The target was 6-carboxy-5,6,7,8-tetrahydropterin synthase, a bacterial enzyme of queuosine biosynthesis.

Target sequence: MTSEVQKAGRPVALLTRQESFSAAHRLWADSLSDAENRALYGPCANEYGHGHDYVLEVTVKGAIDPATGMVINLTDLRDAMRELVVSHVDHHHLNHDVAICKGLNPTTENLAVLFWDRLGTRFPGLLDEVRLRETPKNWVVYRGERT

Its site combined strand residues S22 to A24 and H50 to D53 with loops carrying Y48, D90 to H93 and D97. A 78-residue minibinder faced this histidine-rich surface with its helices 3 and 4.

Starting binder: VSALYEYLRRKGDNEFLESLVKKLPFEFRMASKSFEELLRKNGGRFDREAAEEVARRTRWLEGADKEFYRRFRRLLLR

The predicted pose of the binder on its target:
């Protein structure tokens, strides 16, 4: 055990909340021919699209507040995820019914960046990771990095 | 049992409804969520306009199974 006198600063923790949603999408790049799109995206290029059960995990990083014992209130994270993301996308077709996706080719990568940008406005400086799982075997991790 | 299932059950093609839920459970779940959202937004009323909106939001099912979508839409709007 380390002495309390020998420790400086506050412990830093990572906090993750998971939410899920179901949505349909179609993947299509306007710059490619029809044949190129079908070869590139396979079933995801089908005219009406197809659906997935997505899992969204959002991680914040921060010092533990000694007064509350929390990094942030998990209820605030839950509410932000629902307000800024899930309520817009759940049970919708991402190409047609979803204003926040307008003009977006809704790949898992592009969705992860969109969700990062939206959630970052509520938690400035705290957002550590967005993980978006499209299938049980496929997910994208985005940590805010740009070239 | 979802509110959409009960709504459709009262329309009379129950053999199809059982087949739909068994064969296309993901698709039915998405349609059920759309139905529930529109029901809430309309104060508990589900009129023809709301039924047409559910049909529109679920039109992507046509790509998965054209005949199932046509029967579903017909039942929804009946």
């Amino acid at each position: 055990m380390t002495s309390e006198v020998q420790k400086a600063g506050r412990p830093v923790a990572l906090l993750t909340r998971q939410e899920s949603f179901s949505a349909a999408h179609r993947l299509w790049a306007d710059s490619l021919s029809d044949a190129e799109n079908r070869a590139l995206y396979g079933p995801c290029a089908n005219e009406y699209g197809h659906g997935h059960d997505y899992v969204l995990e959002v991680t914040v990083k921060g010092a533990i507040d000694p007064a509350t014992g929390m990094v942030i209130n998990l209820t605030d994270l839950r509410d932000a995820m629902r307000e800024l993301v899930v309520s817009h996308v759940d049970h919708h077709h991402l190409n047609h019914d979803v204003a926040i996706c307008k003009g977006l080719n809704p790949t898992t990568e592009n969705l992860a960046v969109l969700f990062w940008d939206r959630l970052g406005t509520r938690f400035p400086g705290l957002l550590d990771e967005v993980r978006l799982r499209e299938t049980p075997k496929n997910w994208v991790v985005y940590r805010g990095e740009r070239t | 049992v979802s509110a959409l299932y009960e709504y459709l059950r009262r329309k009379g093609d129950n053999e199809f409804l059982e087949s739909l839920v068994k064969k296309l459970p993901f698709e039915f779940r998405m349609a059920s969520k759309s139905f529930e959202e529109l029901l809430r937004k309309n104060g508990g009323r589900f009129d023809r306009e709301a039924a047409e909106e559910v049909a529109r939001r679920t039109r992507w099912l046509e790509g998965a199974d054209k005949e199932f979508y046509r029967r579903f839409r017909r039942l929804l709007l009946r």

All structures and binding outcomes here were computed predictions, not measurements.

The first variant, R29Y, was predicted to weaken binding greatly. On helix 3, R29 had formed a salt bridge with the target's D53, and with tyrosine no reliable pose emerged. The acidic partner probably needed a positive charge opposite it.

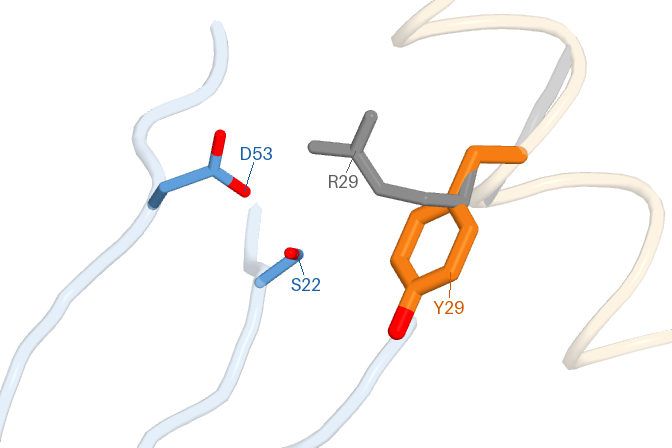
R29Y laid onto the earlier pose near target S22 and D53, with the old side chain gray, the new one orange and target residues blue. Only one of the repeated predictions is pictured each time, with dashes for its possible hydrogen bonds; a bond that most other predictions lack is treated as absent in the text.

With V21A, the target was expected to be held about as tightly as before. Neither side chain made steady target contact from this helix 2 position, and the starting design remained the running best.

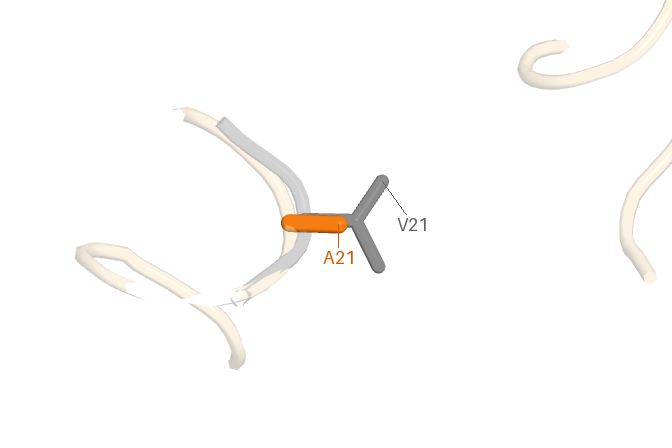
V21A, with no target residue close enough to draw.

Predicted binding improved after F26M and S34Y, both on helix 3. Methionine kept the phenylalanine's packing against target G51, H52 and D53 but gave up S22. Tyrosine traded serine's hydrogen bond to the target's H91 backbone for packing on H91 and H92. The binder's E37 and R59 also gained hydrogen bonds to target H92 and Y48, respectively. Neither change could be credited alone, and both were carried forward.

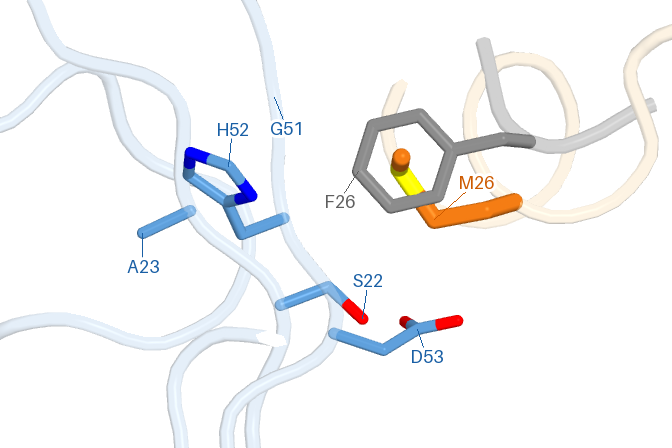
F26M beside target S22, A23, G51, H52 and D53.

R59V sent predicted binding far below the running best. From helix 4, the arginine had packed against and hydrogen-bonded to target Y48, whereas the valine variant had no dependable pose. A short, branched side chain probably could not reach across the ring.

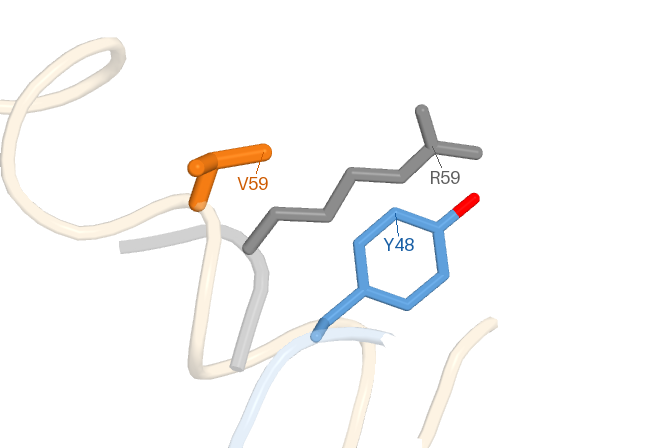
R59V beside target Y48.

Together, M26F and M30F were predicted to reduce affinity. F26 regained target S22, while the ring at binder position 30 kept A23, A24 and H91, added H92 and lost S22. The binder's R29 also lost a hydrogen bond to S22. Rigid rings one turn apart may have fitted less well than flexible methionines, and the pair was dropped.

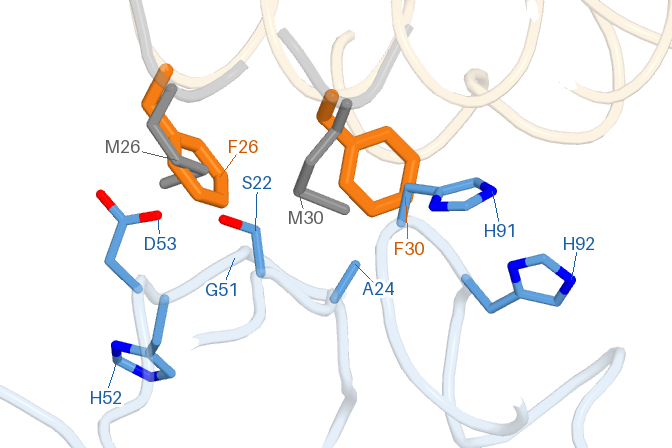
M26F and M30F among target S22, A24, G51, H52, D53, H91 and H92.

The modelled effect of M30A with R57W was to weaken binding severely. M30 had lain against target S22 to A24 and H91, and R57 on helix 4 had formed a salt bridge with target D97. No credible pose remained, which could reflect lost packing, lost charge or both.

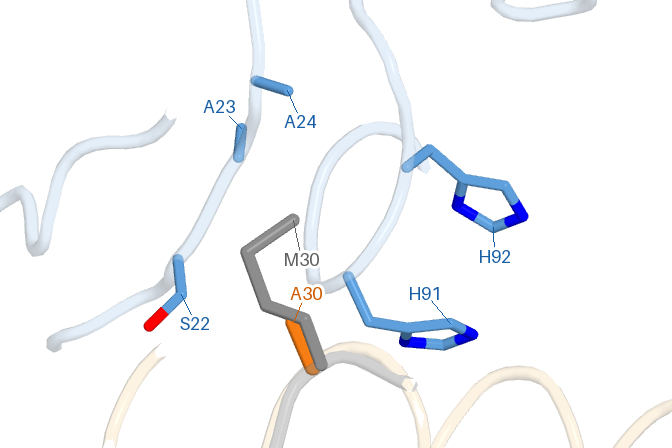
M30A laid onto the earlier pose near target S22, A23, A24, H91 and H92.

With M26H and R59W, the target was expected to be held far more weakly. Rings replaced the flexible side chains that had met target G51 to D53 and Y48, and the complex could not be modelled with confidence. Histidine's polarity or tryptophan's bulk may have been responsible.

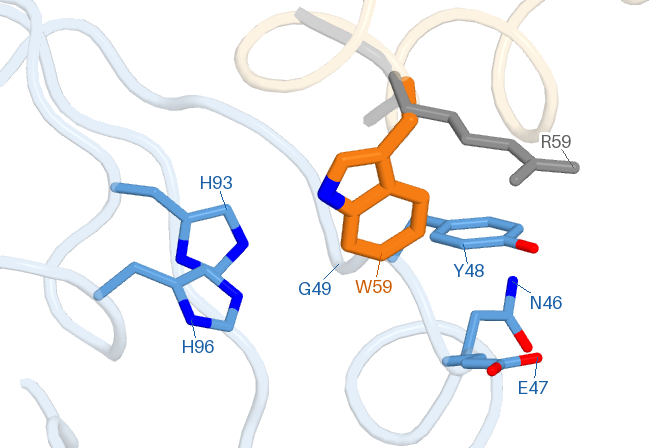
R59W laid onto the earlier pose near target N46, E47, Y48, G49, H93 and H96.

Computed binding improved after E62A, which joined the running best. The helix 4 glutamate had only grazed target Y48, while alanine packed against it. A small nonpolar group apparently suited the ring better than a carboxylate. The binder's R59 lost its hydrogen bond to Y48, so that bond seemed dispensable.

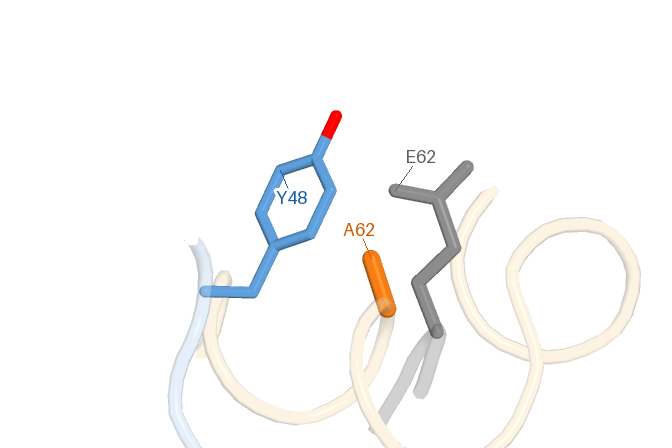
E62A beside target Y48.

M30L with R59L brought predicted binding sharply down, leaving no reliable pose. M30 had bridged the target's S22 strand and H91, and branched leucine may have fitted there poorly. R59 by now only brushed Y48, so its contacts offered little explanation.

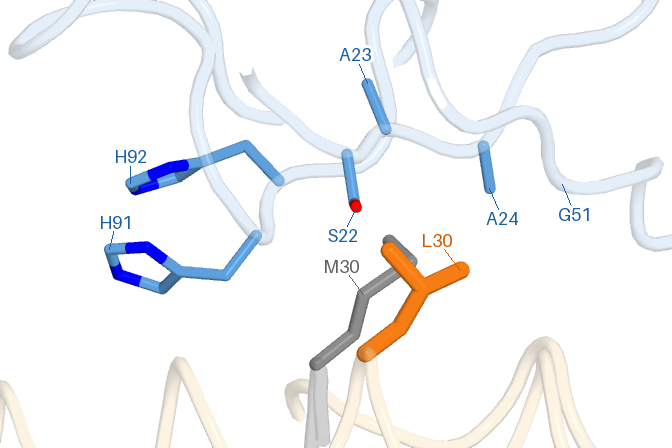
M30L among target S22, A23, A24, G51, H91 and H92.

The combination M26F, M30L and A50D was classed as strongly affinity-reducing in prediction. It removed both methionines from the target's strands and put a charge at a helix 4 position without steady target contact. No trustworthy pose was found, and the cause could not be isolated.

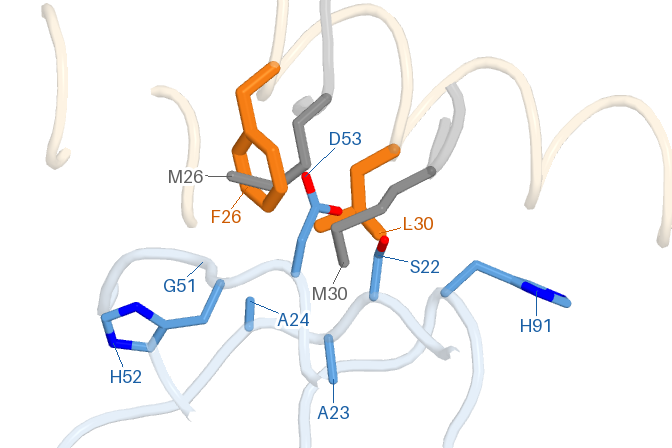
M26F and M30L among target S22, A23, A24, G51, H52, D53 and H91.

M26A and E37L were predicted to weaken binding greatly. Alanine offered little to cover target G51 to D53, and leucine could not make the hydrogen bonds from E37, on helix 3, to target H91 and H92. Either loss might explain why no convincing pose appeared.

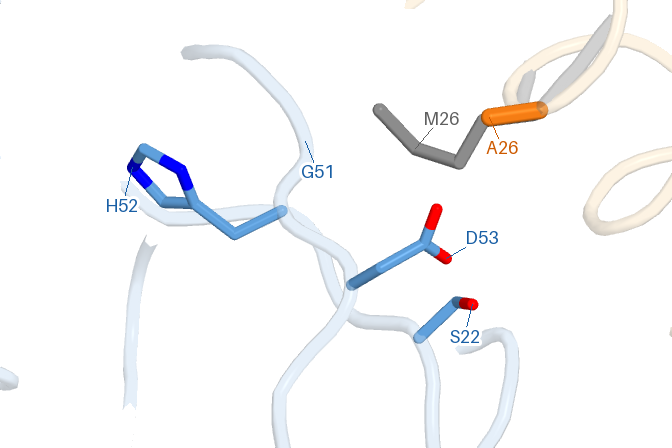
M26A laid onto the earlier pose near target S22, G51, H52 and D53.

Adopting M30F and A62F was expected to loosen the hold on the target considerably. Large rings replaced the methionine against target S22 to A24 and H91 and the alanine against Y48, and the pose became uncertain. M30F had retained a pose in an earlier background, so crowding at binder position 62 was a plausible contributor.

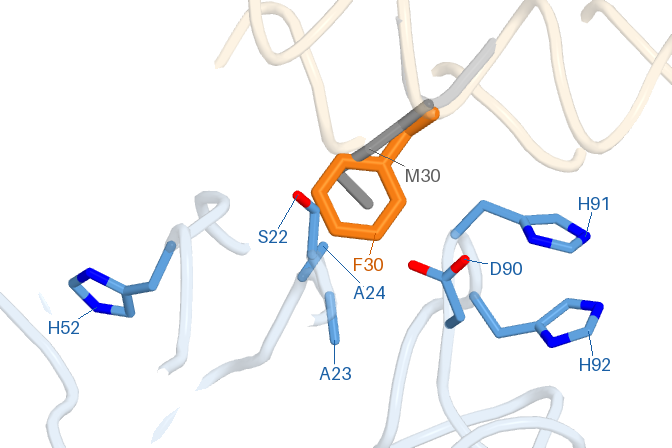
M30F laid onto the earlier pose near target S22, A23, A24, H52, D90, H91 and H92.

Predicted binding improved after A64S on helix 4 and F68L on helix 5, and both were kept. Neither position touched the target steadily before or after, yet the binder's W60 gained packing on target H50 and G51. The effect was presumably indirect, perhaps a resettling of the helices.

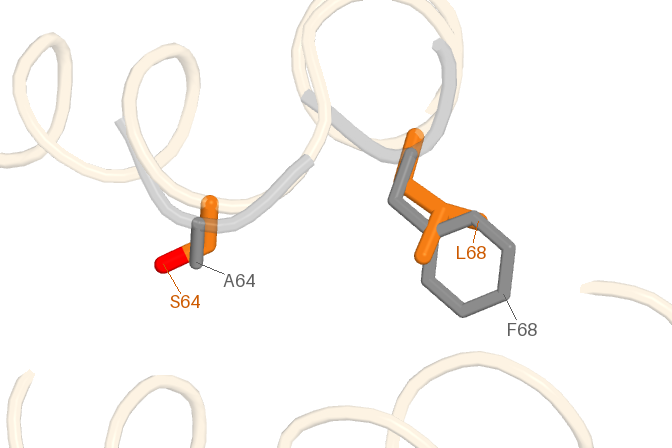
A64S and F68L, with no target residue close enough to draw.

Y34S put predicted binding below the running best. Tyrosine had packed on target H91 and H92, whereas serine scarcely reached H91, and the lost ring contact was a likely cause. The salt bridge to target D97 also passed from the binder's R57 to R56. Tyrosine stayed.

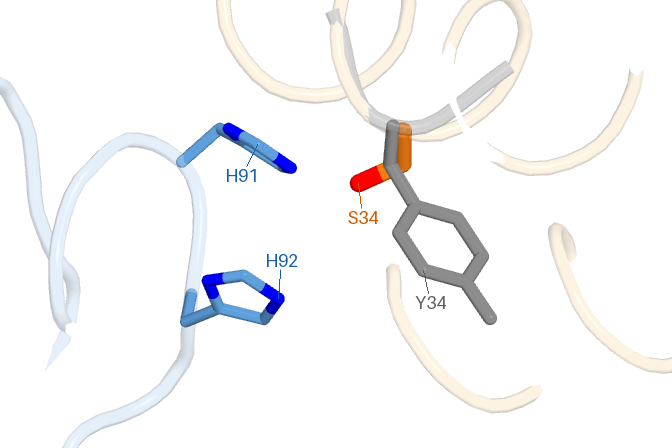
Y34S beside target H91 and H92.

Y34S together with V54L and L61F was predicted to enhance affinity, and all were carried forward. This time serine replaced the tyrosine's packing with hydrogen bonds to target H91, including its backbone. The binder's W60 gained packing on target Y48, E37 exchanged its H91 hydrogen bond for packing, and R56 again took over D97. Neither helix 4 change made steady target contact. Since Y34S alone had done worse, one or both larger residues probably adjusted the binder so that serine could engage.

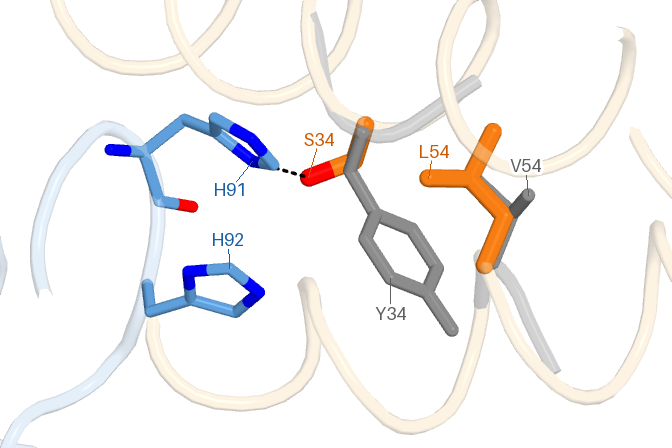
Y34S and V54L, with target H91 and H92.

M30L with G63D was predicted to weaken binding severely, and no dependable pose resulted. M30 had packed on target S22, A23 and H91, while G63 on helix 4 had lightly touched target N46 and Y48. Aspartate may have crowded that loop, although every other variant containing M30L had also lost its pose.

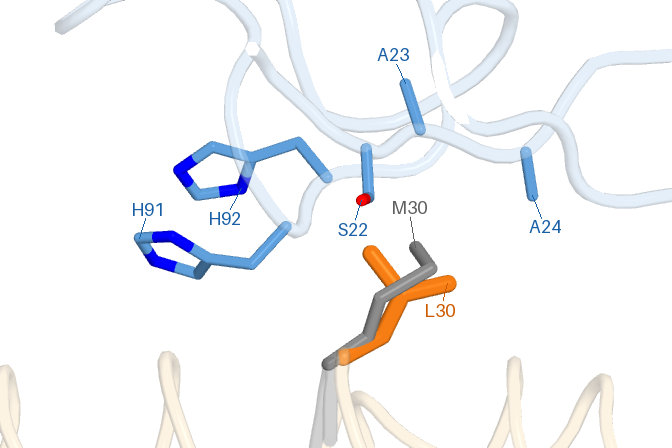
M30L among target S22, A23, A24, H91 and H92.

The best design overall carried F26M, V54L, L61F, E62A, A64S and F68L, with position 34 back at serine. Its modelled interface was confident, and its predicted binding was far better than that of the start.

Final binder: VSALYEYLRRKGDNEFLESLVKKLPMEFRMASKSFEELLRKNGGRFDREAAEELARRTRWFAGSDKELYRRFRRLLLR

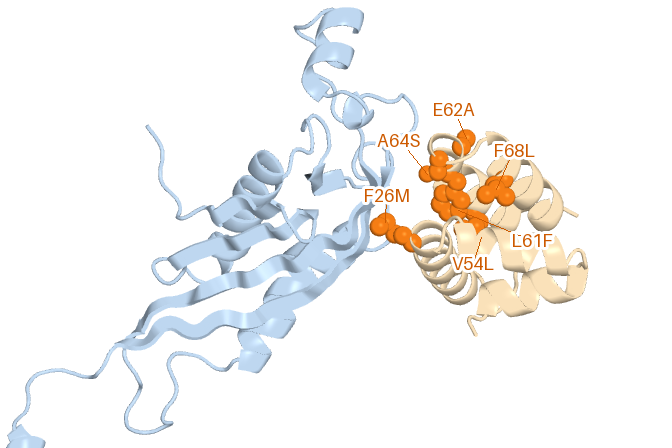
The final complex, with the target pale blue, the binder pale orange and side chains differing from the start as orange spheres.

Against this target, the predictions favored flexible nonpolar side chains over the strands, with binder M26 on target G51 and H52 and binder M30 on target S22, A23 and H91. They favored positive charges facing the target's aspartates: R29 with D53, K33 with D90 and R56 with D97. Target H91 was met by binder E37 and by either tyrosine or serine at 34, with serine preferred only alongside V54L and L61F. On helix 4, W60 spread over target A24, Y48, H50, G51 and H93, while a long R59 and a small A62 lay against Y48.

The predictions argued against R29Y and R59V, each tested alone. They also disfavored replacing M30, or placing a ring at binder position 62 or an acid at 63, though those changes were tested only in combination.